Target, a putative pre-16S rRNA nuclease from unclassified Candidatus Peregrinibacteria: MSKILALDYGASRIGVAVSDLRQTVAFPREPLLNNSVWEKDLDQIIQTEQITKIILGNPLNQQGKPSEQSQIVKTLRDKLERELGVTVELIDERYTTVQARRNFNLAKIPTRRQKGLIDSAAAQIMLQMYLDRNN

Starting binder, an 81-residue minibinder: QEEEEEEEEEEEEELEMAKKSIEWENELKKVLRGKIKQAKKLKKAGKDTKKVKRMEKAAKKLYKQAKLFRKRSKKLIKKLQ

The predicted pose of the binder on its target:
């Protein structure tokens, strides 16, 4: 089997998590900065970890309807599939702790390292929920 | 012989990933404990805003998840050793 990678897309930073080869446990990875080269950095992770599938958080509103961020994420999915040659699946982020990431940005987290830990924990949670449902 | 060597390399990588994950979860737990403590201090000082309440709730949820991830990683290490 191959590893699955999870992305929690944000305006400044992108949380990253990767599964084991058996697709049973989610592990955190260093987050990506959402800069002009982040997709190139992602491609390198895909090649190094031999990723064939990405799950990408879809921030729907509480009624399950698309948000403005949801449209950005759908466009990103199509771009990543086209340019990186991987399957990208959108995952509904409603009622998960993944949204807690916004609350920490407001709470003045003091270091870049500490922000990264939270970003990738969100991706790890999303990935683990995905892995648990597919088992 | 090549299949056994490849499988052994995969298990070694998985073991390393689990060990690094434990370090990550320990560091995350420290950060989250600090945030929970900060929220309690602000509450005692009469500064218990909606933002503080949301931060504390989020920190507690993430802390519980970090504990579960650490437990999973430890279980995986035992299985592979």
């Amino acid at each position: 089997m191959s590893k699955i990678l999870a992305l929690d897309y944000g305006a400044s930073r992108i949380g990253v998590a990767v599964s084991d080869l058996r697709q049973t446990v989610a592990f955190p990875r260093e987050p990506l900065l959402n800069n002009s080269v982040w997709e190139k950095d992602l491609d390198q992770i895909i090649q190094t970890e031999q990723i064939t599938k990405i799950i990408l958080g879809n921030p729907l509103n509480q009624q399950g309807k698309p948000s403005e961020q949801s449209q950005i994420v759908k466009t990103l999915r199509d771009k990543l599939e086209r340019e990186l040659g991987v399957t990208v699946e959108l995952i509904d982020e409603r009622y998960t702790t993944v949204q807690a990431r916004r609350n920490f940005n407001l709470a003045k987290i003091p270091t870049r390292r500490q922000k990264g830990l939270i970003d990738s924990a969100a991706a790890q949670i999303m990935l683990q929920m995905y892995l648990d449902r597919n088992n | 012989q090549e299949e056994e060597e490849e499988e052994e390399e995969e298990e070694e990588e998985e073991l390393e990933m689990a060990k690094k994950s434990i370090e990550w979860e320990n560091e995350l737990k420290k950060v989250l404990r600090g945030k929970i403590k900060q929220a309690k201090k602000l509450k005692k000082a009469g500064k218990d805003t909606k933002k503080v309440k949301r931060m504390e709730k989020a920190a507690k949820k993430l802390y519980k998840q970090a504990k579960l991830f650490r437990k999973r990683s430890k279980k995986l290490i035992k299985k592979l050793q």

The site on the target combined a strand around Phe27, neighboring loops, and helical surfaces running from Thr97 to Ala107 and from Gln114 to Asp132. The binder laid two helices across it. Each mutant was built on the best design so far, called the template. All structures and binding changes described here were computed, and none was measured at the bench.

In terms of predicted binding, E14R/E27V/R54P was a step backward from the starting template. On the binder's first helix, Arg14 traded a salt bridge with the target's Arg22 for one with Asp20, and now faced Arg22 with a like charge. Val27 lost the glutamate's salt bridge to the target's Arg113. On the second helix, Pro54 gave up contact with the target's Asn103 and may have strained the backbone. Any of these could have contributed.

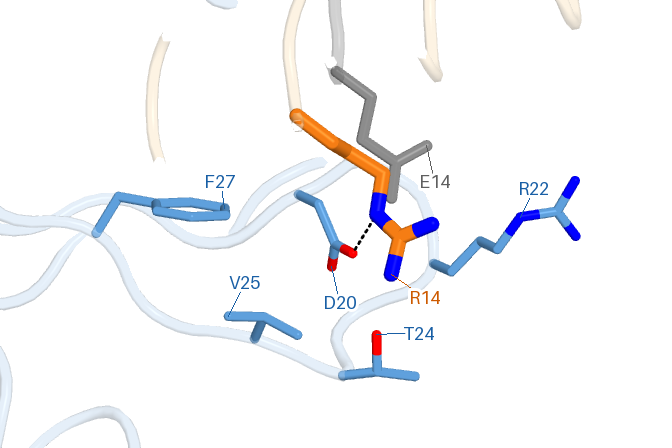
E14R beside the target's Asp20 and Arg22, with the old side chain gray, the new one orange and target residues blue. Only one of the repeated predictions is pictured each time, with dashes for its possible hydrogen bonds; the discussion ignores those that don't recur across predictions.

Following E10V/V31S/A59F, the binder was expected to hold the target far less tightly. Val10 still touched the target's Leu21, but the small, polar Ser31 lost the valine's contact with Gln114. Phe59 met the target's Phe104 as alanine had, perhaps crowding it, since the binder's Lys35 lost its own contact with that ring.

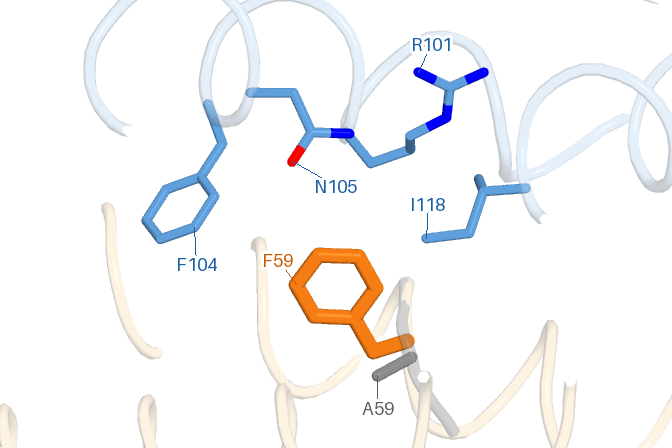
A59F with the target's Arg101, Phe104 and Ile118.

Carrying A18W, the binder was severely impaired in modelled binding. Ala18, on the first helix, had rested against the target's Phe27, and the mutant could not be placed reliably. A snug spot for a methyl group probably had no room for an indole.

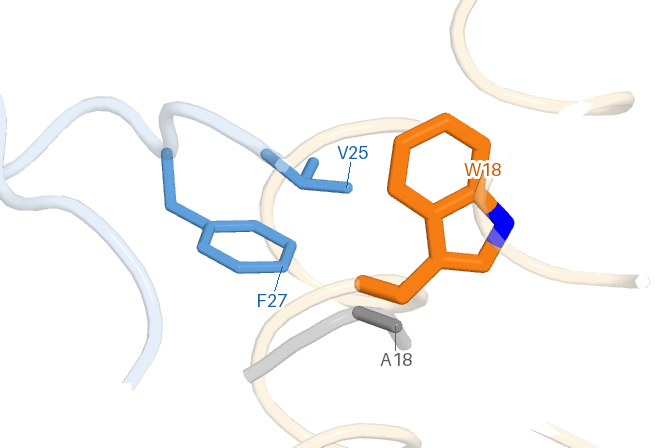
A18W near the target's Val25 and Phe27.

The F69N mutant, set against the template, was predicted to be a much weaker binder. Phe69, on the second helix, had lain against the target's Gln124, Ile125 and Gln128. Asparagine offered only a hydrogen bond to Gln124, and the binder shifted, losing salt bridges to the target's Lys3 and Arg22. The polar contact apparently could not replace the nonpolar packing.

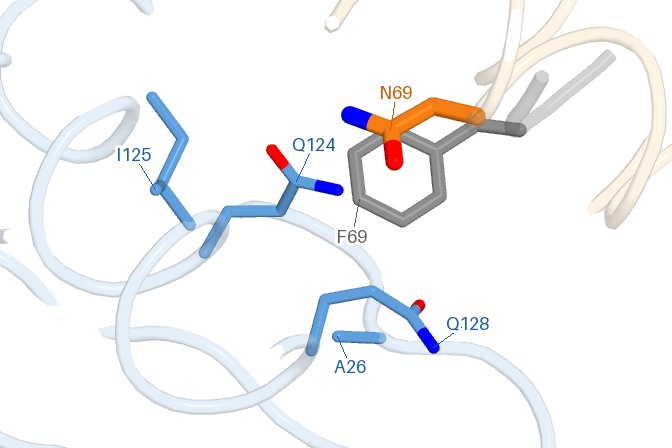
F69N with the target's Gln124, Ile125 and Gln128.

With M17V/M55T/R72Y, predicted engagement with the target faded sharply. The binder's Met17 and Met55 had reached the target's Phe27 and Ala107, respectively, while Arg72 had paired with Asp132. The swaps shortened both methionines and removed that charge, but with no dependable model of the complex, the cause remained open.

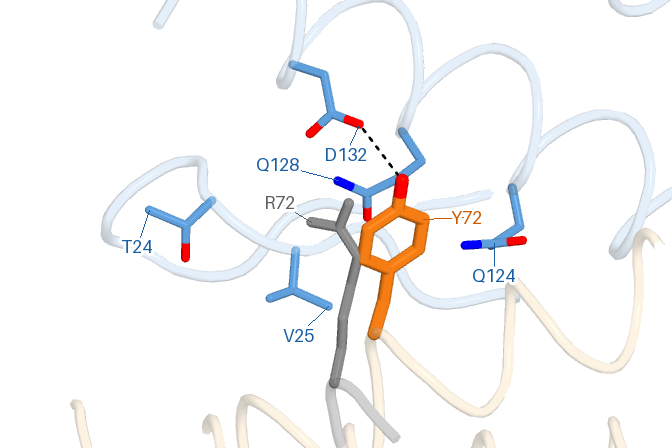
R72Y near the target's Gln128 and Asp132.

Introducing F69L left the computed affinity about unchanged, so the template stayed. Leucine preserved the packing against the target's Gln124, Ile125 and Gln128. Read alongside F69N, this suggested that the position needed hydrophobic bulk but not necessarily a ring.

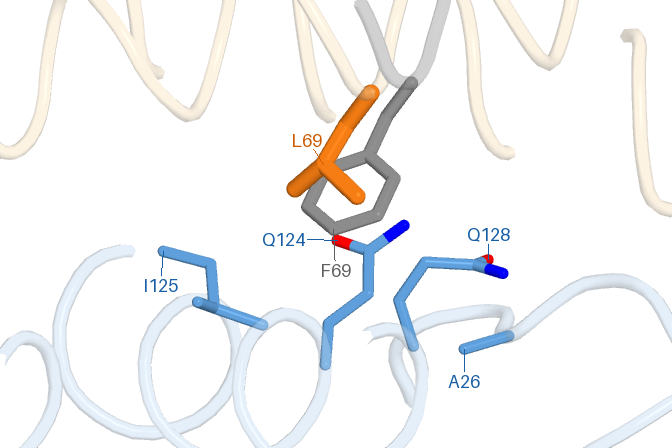
F69L with the target's Gln124, Ile125 and Gln128.

For predicted binding, L62Y was an improvement, and it became the template. Leu62, on the second helix, had touched only the target's Phe104. Tyrosine kept that contact and reached Thr97, Arg101, Ala121, Ala122 and Ile125, while hydrogen bonding to the backbone of Thr97 and Val98. It seemed to fill a space between target helices that leucine had left open, with the ring supplying packing and the hydroxyl finding polar partners.

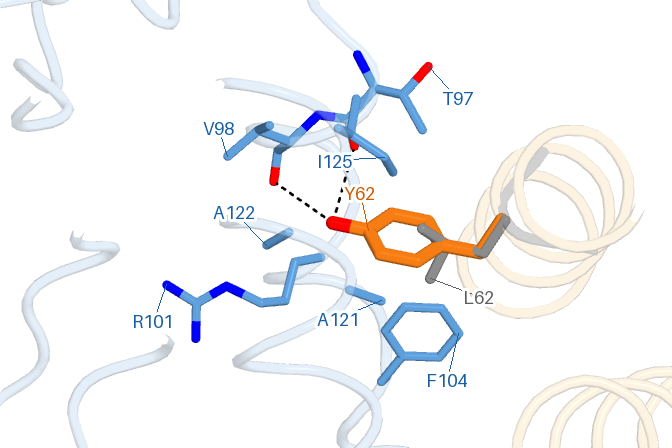
L62Y among the target's Thr97, Val98, Arg101, Phe104, Ala121, Ala122 and Ile125.

After L32W, the binder was expected to grip the target far more weakly. Leu32, on the first helix, had sat against the target's Phe104, and the mutant had no trustworthy placement. Tryptophan was plausibly too large for this side of the target's ring.

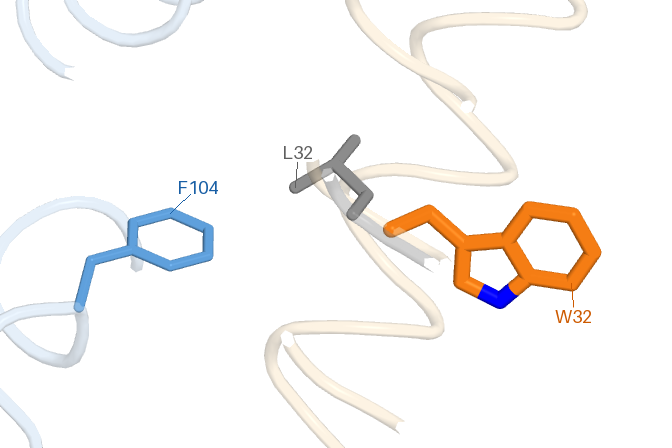
L32W beside the target's Phe104, with the mutant overlaid on the template's pose.

With M17R/K35F/M55F, the binder was improved in modelled binding, and all three swaps passed into the template. Lys35 had only grazed the target, whereas Phe35 settled against Phe104, Ala107, Ile109 and Ile118. From the other helix, Phe55 kept the methionine's contacts with the target's Phe104 and Leu106 and exchanged Asn103 for Ala107. Both rings suited this hydrophobic patch. Arg17 still lay on the target's Phe27 and added a salt bridge to Glu49, although it approached the like-charged Arg29. No swap was tested alone, so the credit belonged to the set.

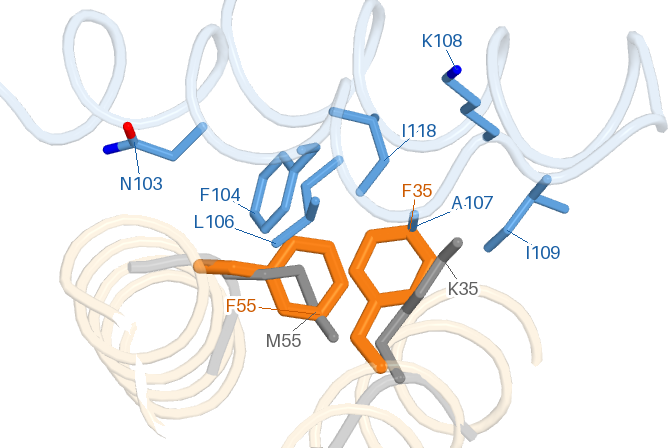
M55F and K35F around the target's Phe104, Leu106, Ala107, Ile109 and Ile118.

Compared with this template, W24F/A58T/Q65A was predicted to be a roughly equivalent binder and was not kept. Phe24, on the first helix, retained the tryptophan's contacts with the target's Pro28, Leu117, Ser120 and Ala121. On the second helix, Thr58 added a hydrogen bond to the target's Asn103, and Ala65 still touched Ile125. The packing at these positions largely survived, and the new bond brought no evident net gain.

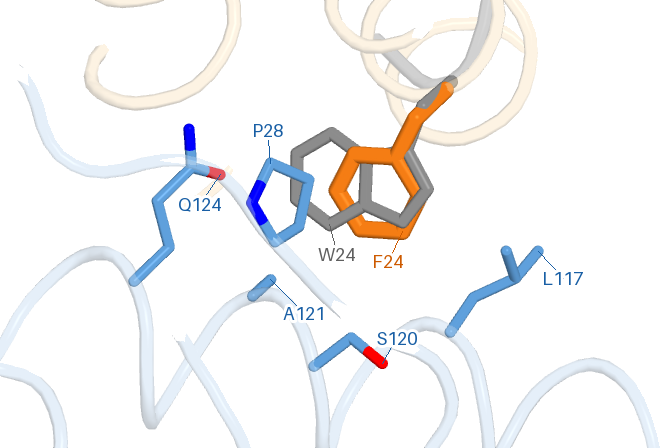
W24F with the target's Pro28, Leu117, Ser120 and Ala121.

With R17Q/R54D/K61M, computed engagement held about steady, and the template stayed. Gln17 remained on the target's Phe27, losing the Glu49 salt bridge but replacing repulsion from Arg29 with a hydrogen bond. Asp54 touched the target's Asn103 as arginine had, and Met61 made firmer contact with Thr97. The salt bridge thus looked dispensable, unless the other changes offset its loss.

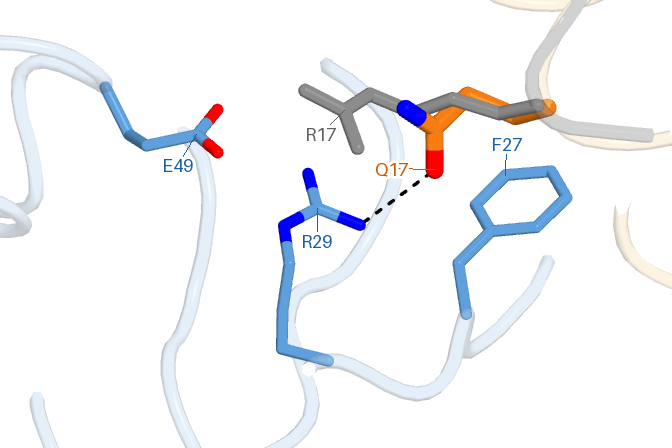
R17Q with the target's Phe27, Arg29 and Glu49.

Introducing W24F alone left the predicted affinity essentially where it was, and the template kept its tryptophan. The smaller ring again covered the target's Pro28, Leu117, Ser120 and Ala121, suggesting that either aromatic residue could serve here.

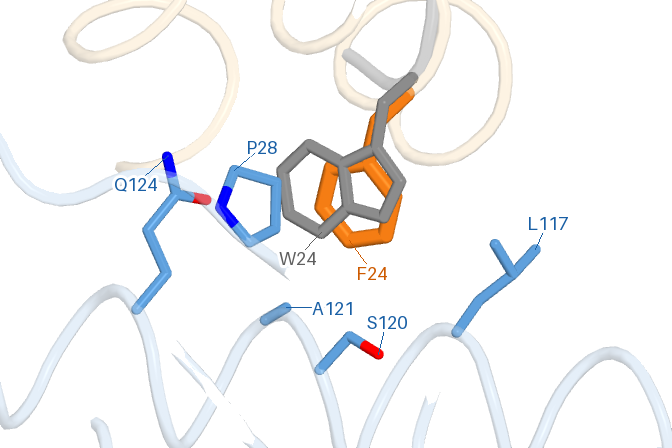
W24F as a single swap, with the target's Pro28, Leu117, Ser120 and Ala121.

In modelled binding, E14W was a large step backward. Glu14 had lain against the target's Asp20, despite their like charges, and hydrogen bonded to the backbone of Leu21. No reliable complex emerged for the mutant. Tryptophan relieved the repulsion, but it probably forfeited the hydrogen bond and crowded the loop.

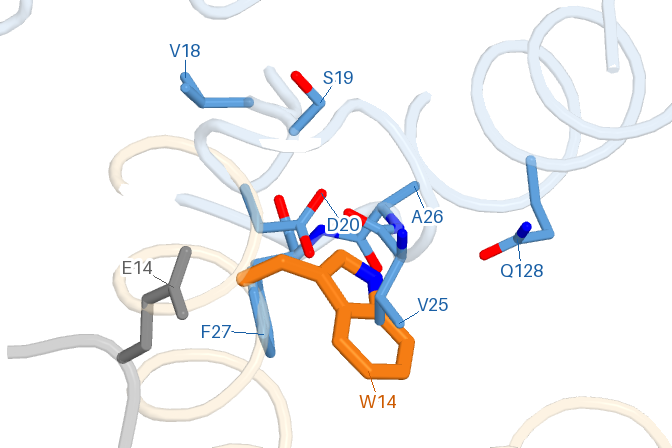
E14W near the target's Asp20, Val25 and Phe27, overlaid on the template's pose.

Following E14K/Q38L/Q65D, the binder was expected to bind far less tightly. Lys14 reversed the charge beside the target's Asp20 and Arg22, Leu38 replaced a glutamine that scarcely reached Ala107, and Asp65 put a charge where glutamine had met the nonpolar Ile125. The mutant's position was too uncertain to separate these effects, although every mutant lacking Glu14 had so far fared worse than its template.

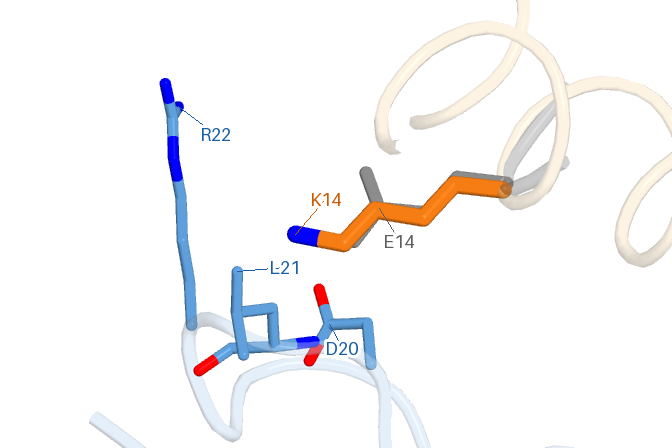
E14K near the target's Asp20, Leu21 and Arg22, overlaid on the template's pose.

Carrying E27Y/V31I/R72S, the binder was badly impaired in predicted binding and could not be docked with confidence. Its Glu27 and Val31 had touched the target's Leu117 and Gln114, respectively, and both grew larger. Serine could not reproduce the salt bridge from Arg72 to the target's Asp132. That pairing had also been removed with R72Y, hinting that it mattered, though neither mutant isolated it.

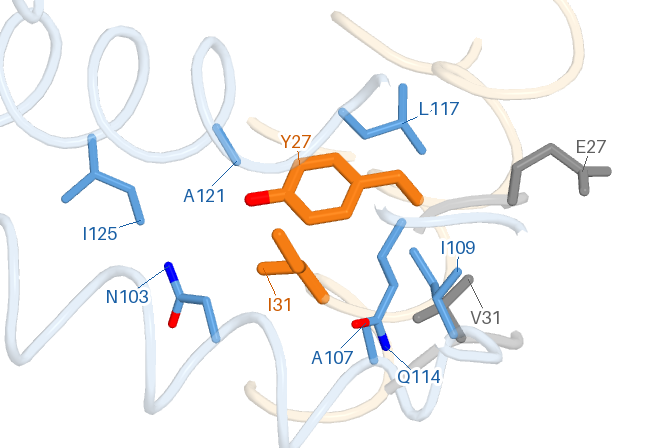
E27Y and V31I near the target's Ile109, Gln114 and Leu117.

The V52I/A59P/F69Y mutant, set against the template, was computed to be a much weaker binder. All three swaps lay on the second helix, where Val52 and Ala59 had only brushed the target's Leu106 and Phe104, and Phe69 now met Phe27, Pro28 and Gln124. A mid-helix proline could have distorted the scaffold, or the tyrosine hydroxyl could have fitted poorly, but no credible complex was available to decide.

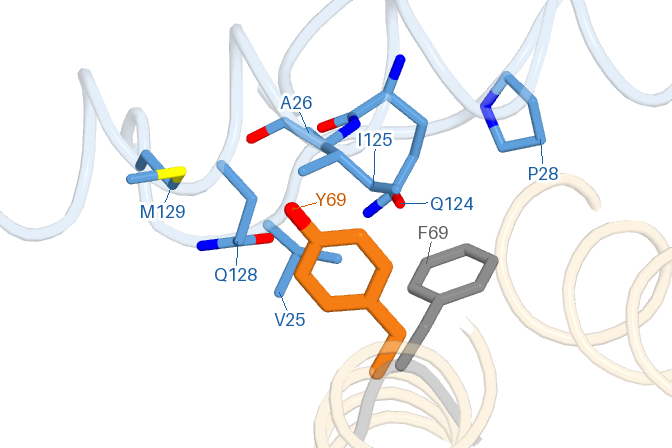
F69Y near the target's Pro28, Gln124, Ile125 and Gln128, overlaid on the template's pose.

The best design overall carried M17R/K35F/M55F/L62Y. It had a confidently modelled interface and was predicted to bind far better than the starting binder.

Final binder: QEEEEEEEEEEEEELERAKKSIEWENELKKVLRGFIKQAKKLKKAGKDTKKVKRFEKAAKKYYKQAKLFRKRSKKLIKKLQ

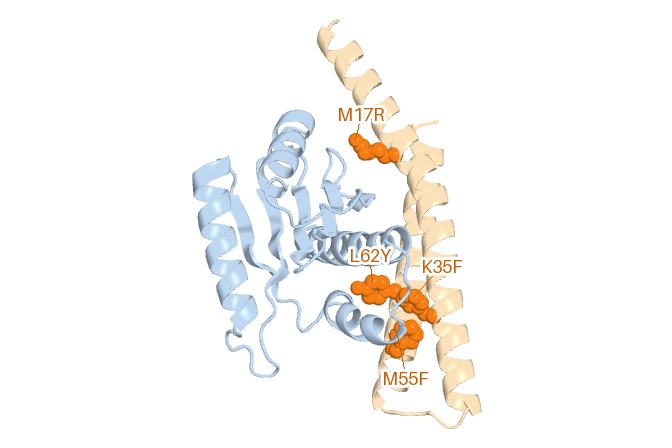
The final complex, with the target pale blue, the binder pale orange and side chains that differ from the start shown as orange spheres.

For this target, the predictions favored aromatic packing around its Phe104. The clearest case was a tyrosine at binder position 62, reaching between the target's helices to the backbone of Thr97. Phenylalanines at binder positions 35 and 55, favored as part of a set, covered the adjoining hydrophobic patch. Position 24 accepted tryptophan or phenylalanine, and position 69 accepted phenylalanine or leucine in the starting design. Position 17 accommodated arginine or glutamine over the target's Phe27.

The predictions also favored keeping the binder's Glu14 against the target's Asp20–Arg22 loop and, less certainly, its Arg72 opposite Asp132. They argued against tryptophan at binder positions 14, 18 and 32, a small polar residue at 69 and, on evidence from combined swaps only, proline in the second helix. Added bulk appeared useful only where the target had room to receive it.